# Reading a nanobody interface, swap by swap

A tryptophan sits among the loop residues of this site on 4a-hydroxytetrahydrobiopterin dehydratase from Paracoccus, with a helix and strands nearby. Our binder is a nanobody. Every structure and binding effect here is computed, not measured.

Target: MILEPDDIARRLADRDGWSLSPDGKAITRRFDFKGFAKAVEMANLAGWLGNKRGHHPDVAFGWGYCQVSFTTHDAGGLTDADFAAAAHLDALLS

Starting nanobody: QVQLQESGGGLVQPGGSLRLSCAASGRLSGRYDASWFRQAPGKEREFVAVARWSGGSTFYADSVQGRFTVSRDDAKNTVYLQMNSLKPEDTAVYYCAIKAELGDGSFKTYWGQGTQVTVSA

A model of the two together, with the target as the first chain:
Amino acid sequence: MILEPDDIARRLADRDGWSLSPDGKAITRRFDFKGFAKAVEMANLAGWLGNKRGHHPDVAFGWGYCQVSFTTHDAGGLTDADFAAAAHLDALLS
Amino acid sequence: QVQLQESGGGLVQPGGSLRLSCAASGRLSGRYDASWFRQAPGKEREFVAVARWSGGSTFYADSVQGRFTVSRDDAKNTVYLQMNSLKPEDTAVYYCAIKAELGDGSFKTYWGQGTQVTVSA
């Protein structure tokens, strides 16, 4: 079920790294790196996570960065699945 | 690194007004969202309001919509919460929270220590 803005704000307040997209429909984490290799590694990790969970991110990367975003397209916004995927990615990086 | 201090709380009668301030010290630059949360005894911390950096958007919890106004003065690194038409159920410790972009592109939430607001006859 799509989350209400109050719930989204509460969850994001406790999840460092992630921020709300300007339209309020996605959560995004940007990773900065010195070069390209680490950005590709991050993109591959995010992709693997998406396949593992059956809930895929949008990933953008290039020299020096990788940006991972979660949203639930079928719901038109954020759901529990988006935050669960973000939590899983954070756990893999800890 | 960034420290937040709320002020402006106190005891007020129902129907009264208070203005809370949240002053940020340290390096607070770039993009940040500024939020207010509150916590009453025995209850979970709940969202009150947010002033987003992008587009100047604000959002409010239903329970305070139309009575509270969040604003920010970026020149002073200060966030405000104007609270009008206060009710006993608004009694809580109010916390400022700033989610700010770091040098590595990620965002971190900084919390203040809280200021008590008591609405009582």
């Amino acid at each position: 079920m799509i989350l209400e803005p109050d719930d989204i704000a509460r969850r994001l307040a406790d999840r460092d790294g992630w921020s709300l997209s300007p339209d309020g429909k996605a959560i995004t984490r940007r990773f900065d790196f010195k070069g390209f290799a680490k950005a590709v590694e991050m993109a591959n990790l995010a992709g693997w996570l998406g396949n593992k969970r059956g809930h895929h991110p949008d990933v953008a990367f290039g020299w020096g960065y990788c940006q991972v975003s979660f949203t639930t397209h079928d719901a038109g916004g954020l759901t529990d699945a988006d935050f669960a995927a973000a939590a899983h990615l954070d756990a893999l990086l800890s | 690194q960034v420290q937040l201090q709320e002020s402006g709380g106190g005891l007020v009668q129902p129907g009264g007004s208070l203005r809370l301030s949240c002053a940020a010290s340290g390096r607070l630059s770039g993009r940040y969202d500024a939020s207010w949360f509150r916590q009453a005894p025995g209850k979970e911390r709940e969202f009150v309001a947010v002033a987003r950096w992008s587009g100047g958007s604000t959002f409010y919890a239903d329970s305070v919509q139309g009575r509270f106004t969040v604003s920010r003065d970026d020149a002073k690194n200060t966030v405000y919460l104007q609270m009008n038409s206060l009710k006993p159920e608004d009694t809580a410790v109010y916390y400022c929270a700033i989610k700010a972009e770091l040098g590595d592109g990620s965002f971190k939430t900084y919390w203040g220590q809280g200021t008590q607001v008591t609405v009582s006859a």

Numbering is sequential along each chain, not by antibody convention. Each variant faces the working design, the best so far. Swapped residues are always the binder's: positions 52 to 59 lie in the CDR2 loop, and 99 to 109 in CDR3.

## D to E at position 104, G to A at 105, F to M at 107, T to I at 109

Problem: D104 and F107 make backbone hydrogen bonds with target D32 and G17, respectively. G105 grazes target R30 and D32, and T109 bonds to target A13 and D16. Is this variant predicted to bind more tightly?

Solution: No; predicted binding is far weaker, with no reliable pose. Isoleucine lacks threonine's hydroxyl, one possible cause among four swaps.

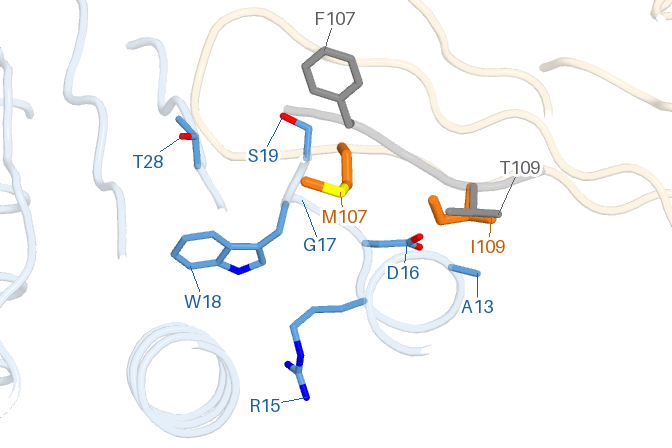
Swaps T to I at 109 and F to M at 107, overlaid on the earlier pose near target A13 and G17 (old side chains gray, new orange, target blue). The close-ups each come from a single predicted structure, whose polar contacts are dashed; the text counts only contacts that most of the models share.

## S to N at position 54, G to L at 103

Problem: S54 only brushes target P22, and G103 target D32. True or false: these swaps would favor predicted binding.

Solution: False; predicted binding is about the same, so the working design stays. N54 bonds to target P22's backbone and L103 remains peripheral, while binder S106 loses target G17. Gains and losses may cancel.

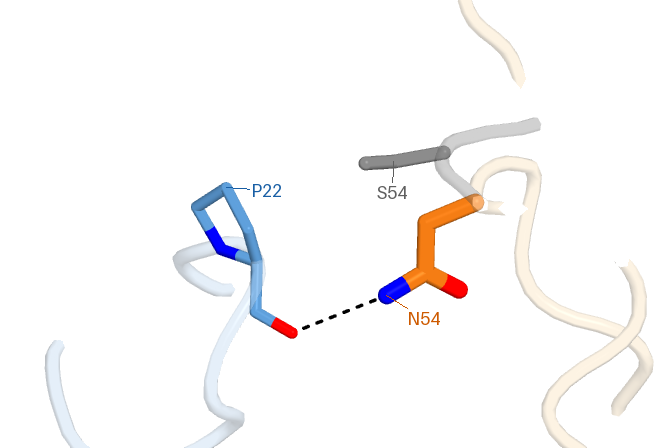
S to N at 54, beside target P22.

## F to Y at position 107, T to I at 109

Problem: F107 rests on target S19, and T109 hydrogen-bonds to target A13's backbone. Can these swaps be regarded as beneficial for predicted engagement?

Solution: No, they are strongly detrimental in the model, leaving no dependable pose. I109 recurs, suggesting its missing hydroxyl matters, though tyrosine could contribute.

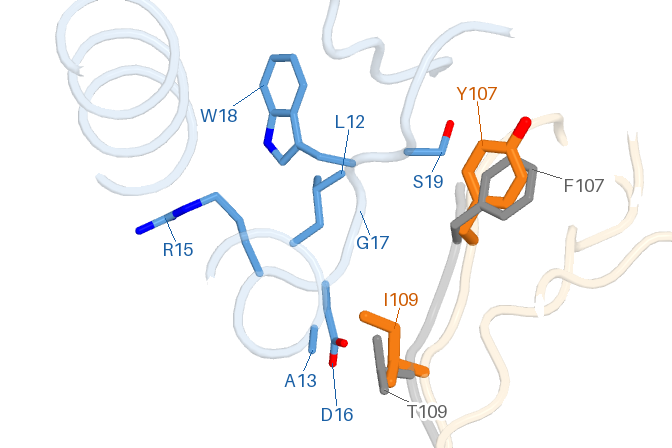
Y107 and I109, overlaid near target A13 and S19.

## R to I at position 52, G to E at 105, T to W at 109

Problem: R52 bonds to the backbone of target L20 and S21, G105 skims target D32, and T109 holds target A13. Would this variant be expected to lose grip?

Solution: Yes, its predicted grip loosens greatly, and no pose is trustworthy. Isoleucine cannot replace arginine's hydrogen bonds, glutamate may repel target D32, and tryptophan may crowd the helix.

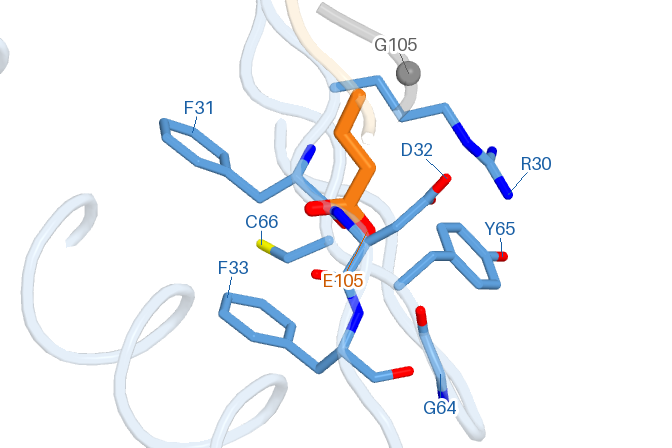
G to E at 105, overlaid near target R30 and D32.

## S to T at position 54, G to N at 105

Problem: S54 lightly touches target P22, and G105 target R30 and D32. Tell me whether this variant gains or loses predicted affinity.

Solution: It loses much predicted affinity and finds no convincing pose. Such faint contacts don't explain that; loop shape may be responsible.

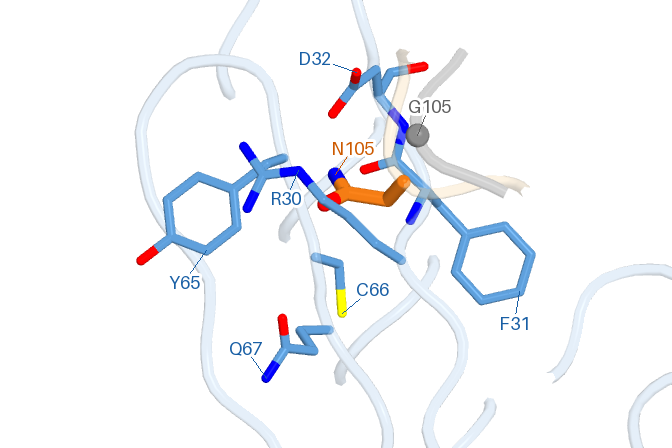
G to N at 105, overlaid near target R30 and D32.

## L to S at position 102, G to A at 105, F to N at 107, K to R at 108

Problem: L102 has no stable contact and G105 hardly any. F107 lies on target S19, and K108 forms a salt bridge with target D16. Is predicted binding preserved, improved or reduced?

Solution: Improved in the model, making this the working design. S102's backbone and N107 both hydrogen-bond to target S19, and N107 keeps the backbone bond with target G17. A105 stays marginal; R108 touches target D16 without the salt bridge. Polar pairing along the loop plausibly helps, though no swap is isolated.

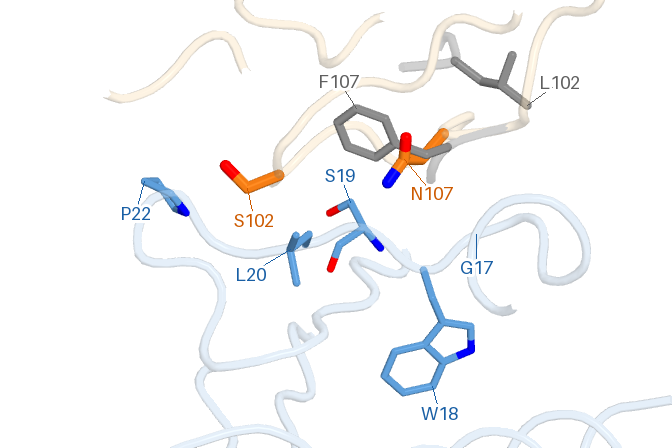
F to N at 107 and L to S at 102, near target G17 and S19.

## E to F at position 101, S to L at 102, A to F at 105

Problem: E101 grazes target S19, L20 and P22, S102's backbone bonds to target S19, and A105 skims target R30 and D32. Is this variant predicted to bind more tightly?

Solution: Yes, predicted binding is tighter, and all three swaps carry forward. F101 covers target L20, S21 and P22, a stretch that probably suits a ring better than a charge. L102 keeps the backbone bond and reaches target T28, while F105 meets target D32. Binder W53 and S54 also engage target P22.

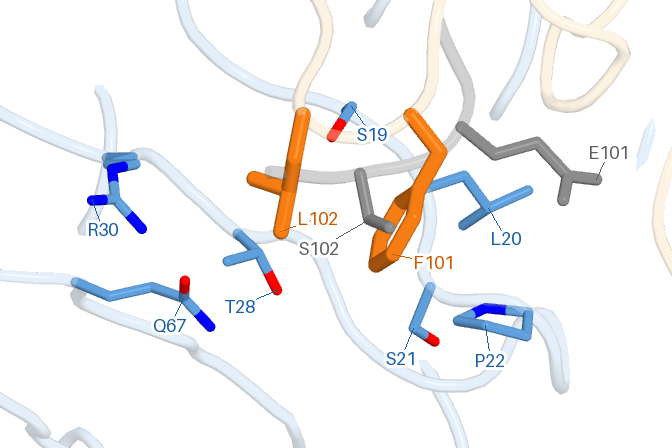
S to L at 102 and E to F at 101, near target L20, P22 and T28.

## R to K at position 52, K to Y at 99, L to F at 102

Problem: R52 bonds to the backbone of target L20 through P22, K99 to that of target W18, and L102 touches target T28. True or false: these swaps would favor predicted binding.

Solution: False; they strongly disfavor predicted binding, with no reliable pose. Backbone carbonyls welcome positively charged donors, so the shorter K52 and uncharged Y99 may serve them poorly.

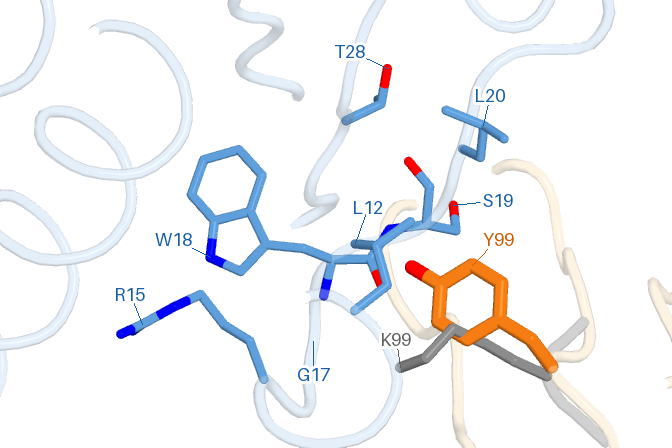
K to Y at 99, overlaid near target L12 and W18.

## F to G at position 105, N to F at 107

Problem: F105 rests against target D32, and N107 pairs with target G17. Can these swaps be regarded as beneficial for predicted engagement?

Solution: No, they are highly detrimental in the model, and the pose becomes uncertain. Both restore starting residues, so their effect apparently depends on the surrounding CDR3.

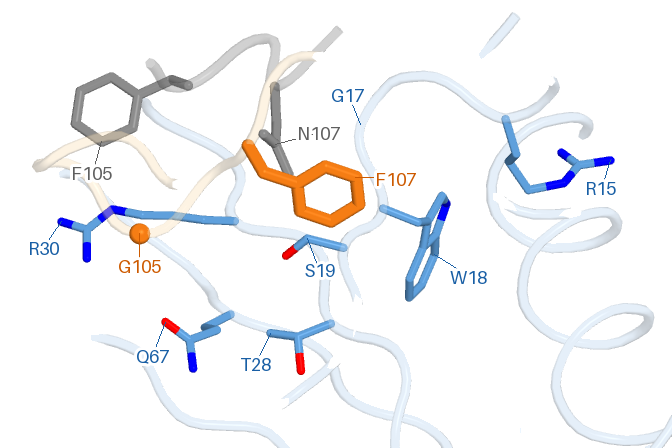
N to F at 107 and F to G at 105, overlaid near target G17 and R30.

## R to T at position 52, F to N at 101, N to R at 107

Problem: R52 and F101 both engage target L20 through P22, while N107 sits on target G17. Would this variant be expected to lose grip?

Solution: Yes, its predicted grip loosens sharply, without a credible pose. Shortening arginine and removing the ring probably strips two supports from one stretch.

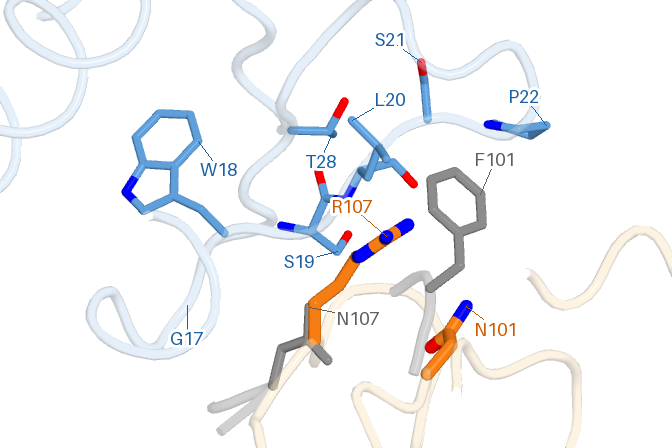
N to R at 107 and F to N at 101, overlaid near target G17 and L20.

## A to Y at position 100, L to F at 102, F to H at 105, R to P at 108

Problem: A100 brushes target S19, while L102, F105 and R108 touch target T28, D32 and D16, respectively. Tell me whether this variant gains or loses predicted affinity.

Solution: It loses predicted affinity heavily, and no pose is dependable. Proline could distort CDR3, or the added rings could crowd it.

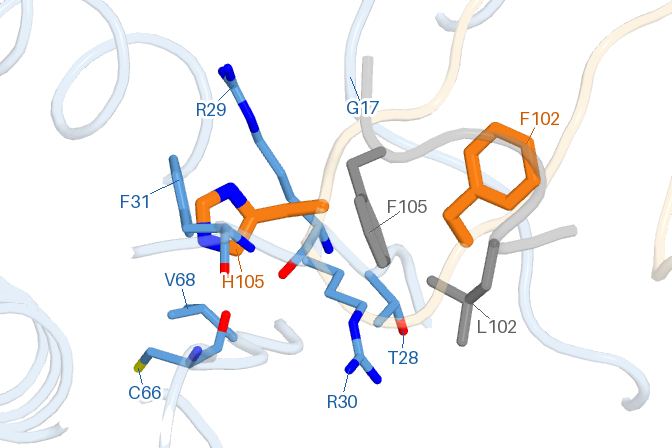
F to H at 105 and L to F at 102, overlaid near target T28 and R30.

## S to L at position 54, A to S at 100, F to A at 105

Problem: S54 bonds to target P22's backbone, A100 grazes target S19, and F105 contacts target D32. Is predicted binding preserved, improved or reduced?

Solution: Greatly reduced in the model, with no settled pose. Leucine may fit badly beside target P22, but the swaps cannot be separated here.

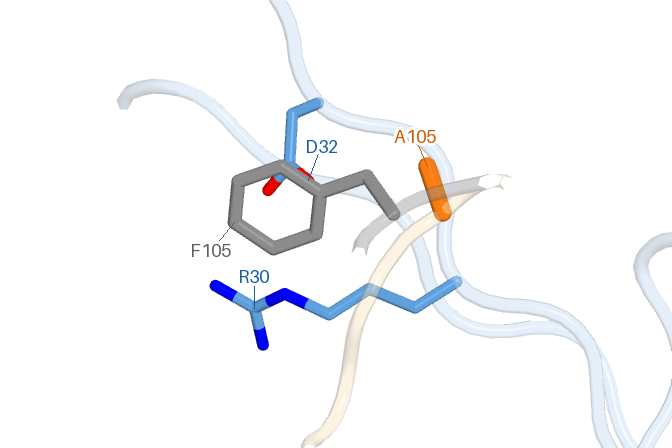
F to A at 105, near target R30 and D32.

## S to T at position 54, K to R at 99, A to G at 100, F to V at 101

Problem: S54 and F101 touch target P22, K99 bonds to target W18's backbone, and A100 skims target S19. Is this variant predicted to bind more tightly?

Solution: No; predicted binding is far weaker and the pose unreliable. Arginine's broader tip may not fit lysine's place, and valine covers less than a ring.

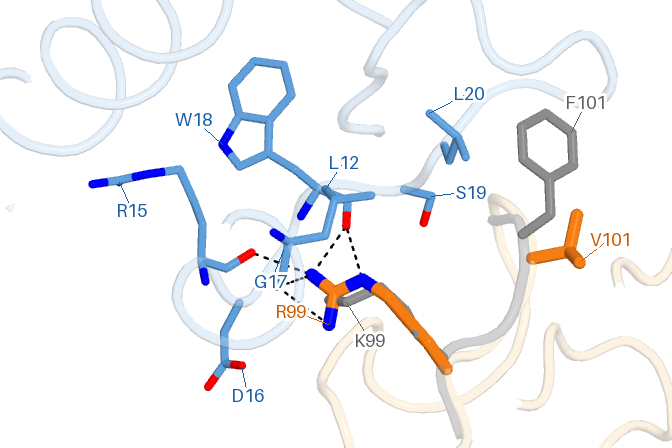
K to R at 99 and F to V at 101, overlaid near target W18 and L20.

## S to A at position 54, F to A at 105

Problem: S54 hydrogen-bonds to target P22, and F105 leans on target D32. True or false: these swaps would favor predicted binding.

Solution: True; predicted binding improves, and this becomes the working design. A54 still touches target P22, A105 has no lasting contact, and binder K99 regains a bond to target L12's backbone. Neither the hydroxyl nor the ring seems essential, which shifts suspicion for the earlier A105 variant's loss onto L54 or S100.

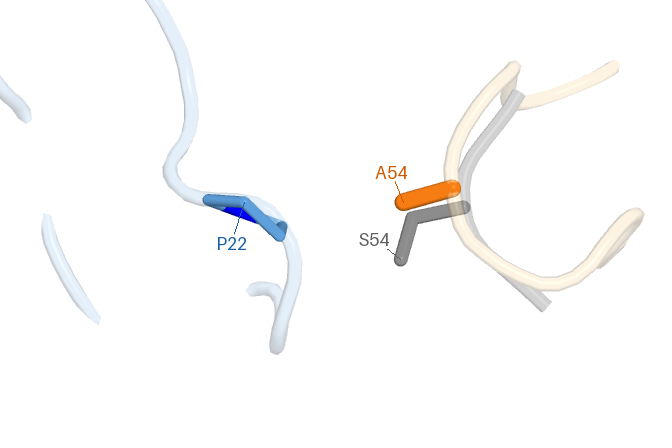
S to A at 54, beside target P22.

## F to S at position 59, L to V at 102, N to T at 107, T to V at 109

Problem: F59 touches target P5, L102 target T28, N107 target G17 and T109 target A13. Can these swaps be regarded as beneficial for predicted engagement?

Solution: No, they are severely detrimental in the model, leaving no trustworthy pose. Valine has threonine's shape without its hydroxyl, again suggesting that bond matters, although three other swaps accompany it.

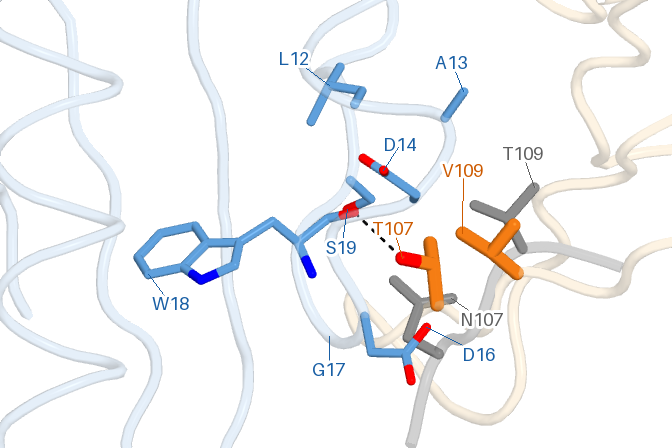
N to T at 107 and T to V at 109, near target A13 and G17.

## R to L at position 52, F to W at 101, R to M at 108, T to R at 109

Problem: R52 and F101 hold target L20 through P22, R108 touches target D16, and T109 bonds to target A13. Would this variant be expected to lose grip?

Solution: Yes, its predicted grip loosens markedly, with no convincing pose. Lost hydrogen bonds at 52 or crowding at 101 and 109 could be responsible.

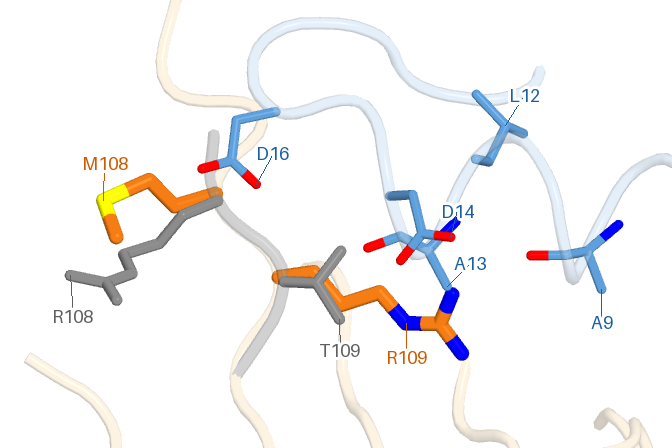
T to R at 109 and R to M at 108, overlaid near target A13 and D16.

## The final design and the target's preferences

The best design carries A54, F101, A105, N107 and R108 as its differences from the start. Its predicted binding is far better, with moderate confidence in the interface.

Final nanobody: QVQLQESGGGLVQPGGSLRLSCAASGRLSGRYDASWFRQAPGKEREFVAVARWAGGSTFYADSVQGRFTVSRDDAKNTVYLQMNSLKPEDTAVYYCAIKAFLGDASNRTYWGQGTQVTVSA

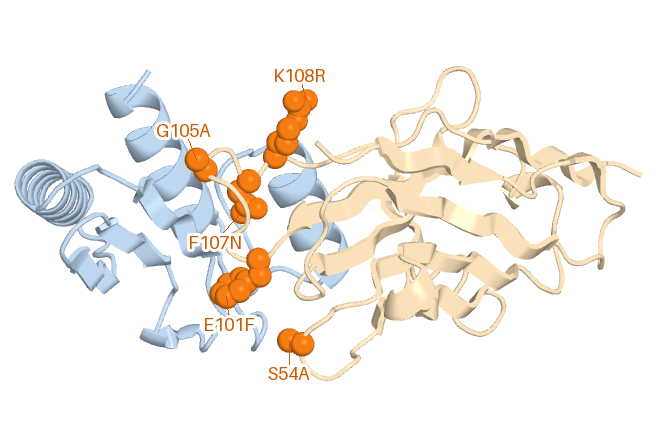
The final complex, with the target pale blue, the binder pale orange and side chains differing from the start as orange spheres.

The predictions favor hydrogen bonds to the target's loop backbone. Binder R52 supplies them to target L20 through P22, K99 to target L12, R15 and W18, and T109 to target A13 and D16. Every variant altering these three fares far worse, though always with other swaps present.

They also favor phenylalanine at binder position 101 over target L20 through P22, leucine at 102 against target T28, asparagine at 107 along target G17, and small alanines at 54 and 105. On the target's helix, binder aromatics F37, F47, F59 and W111 provide packing, and R45 pairs with target D14.

The changes to avoid, on these predictions, are losing the donors at binder positions 52, 99 and 109, removing the ring at 101, and placing threonine or leucine at 54.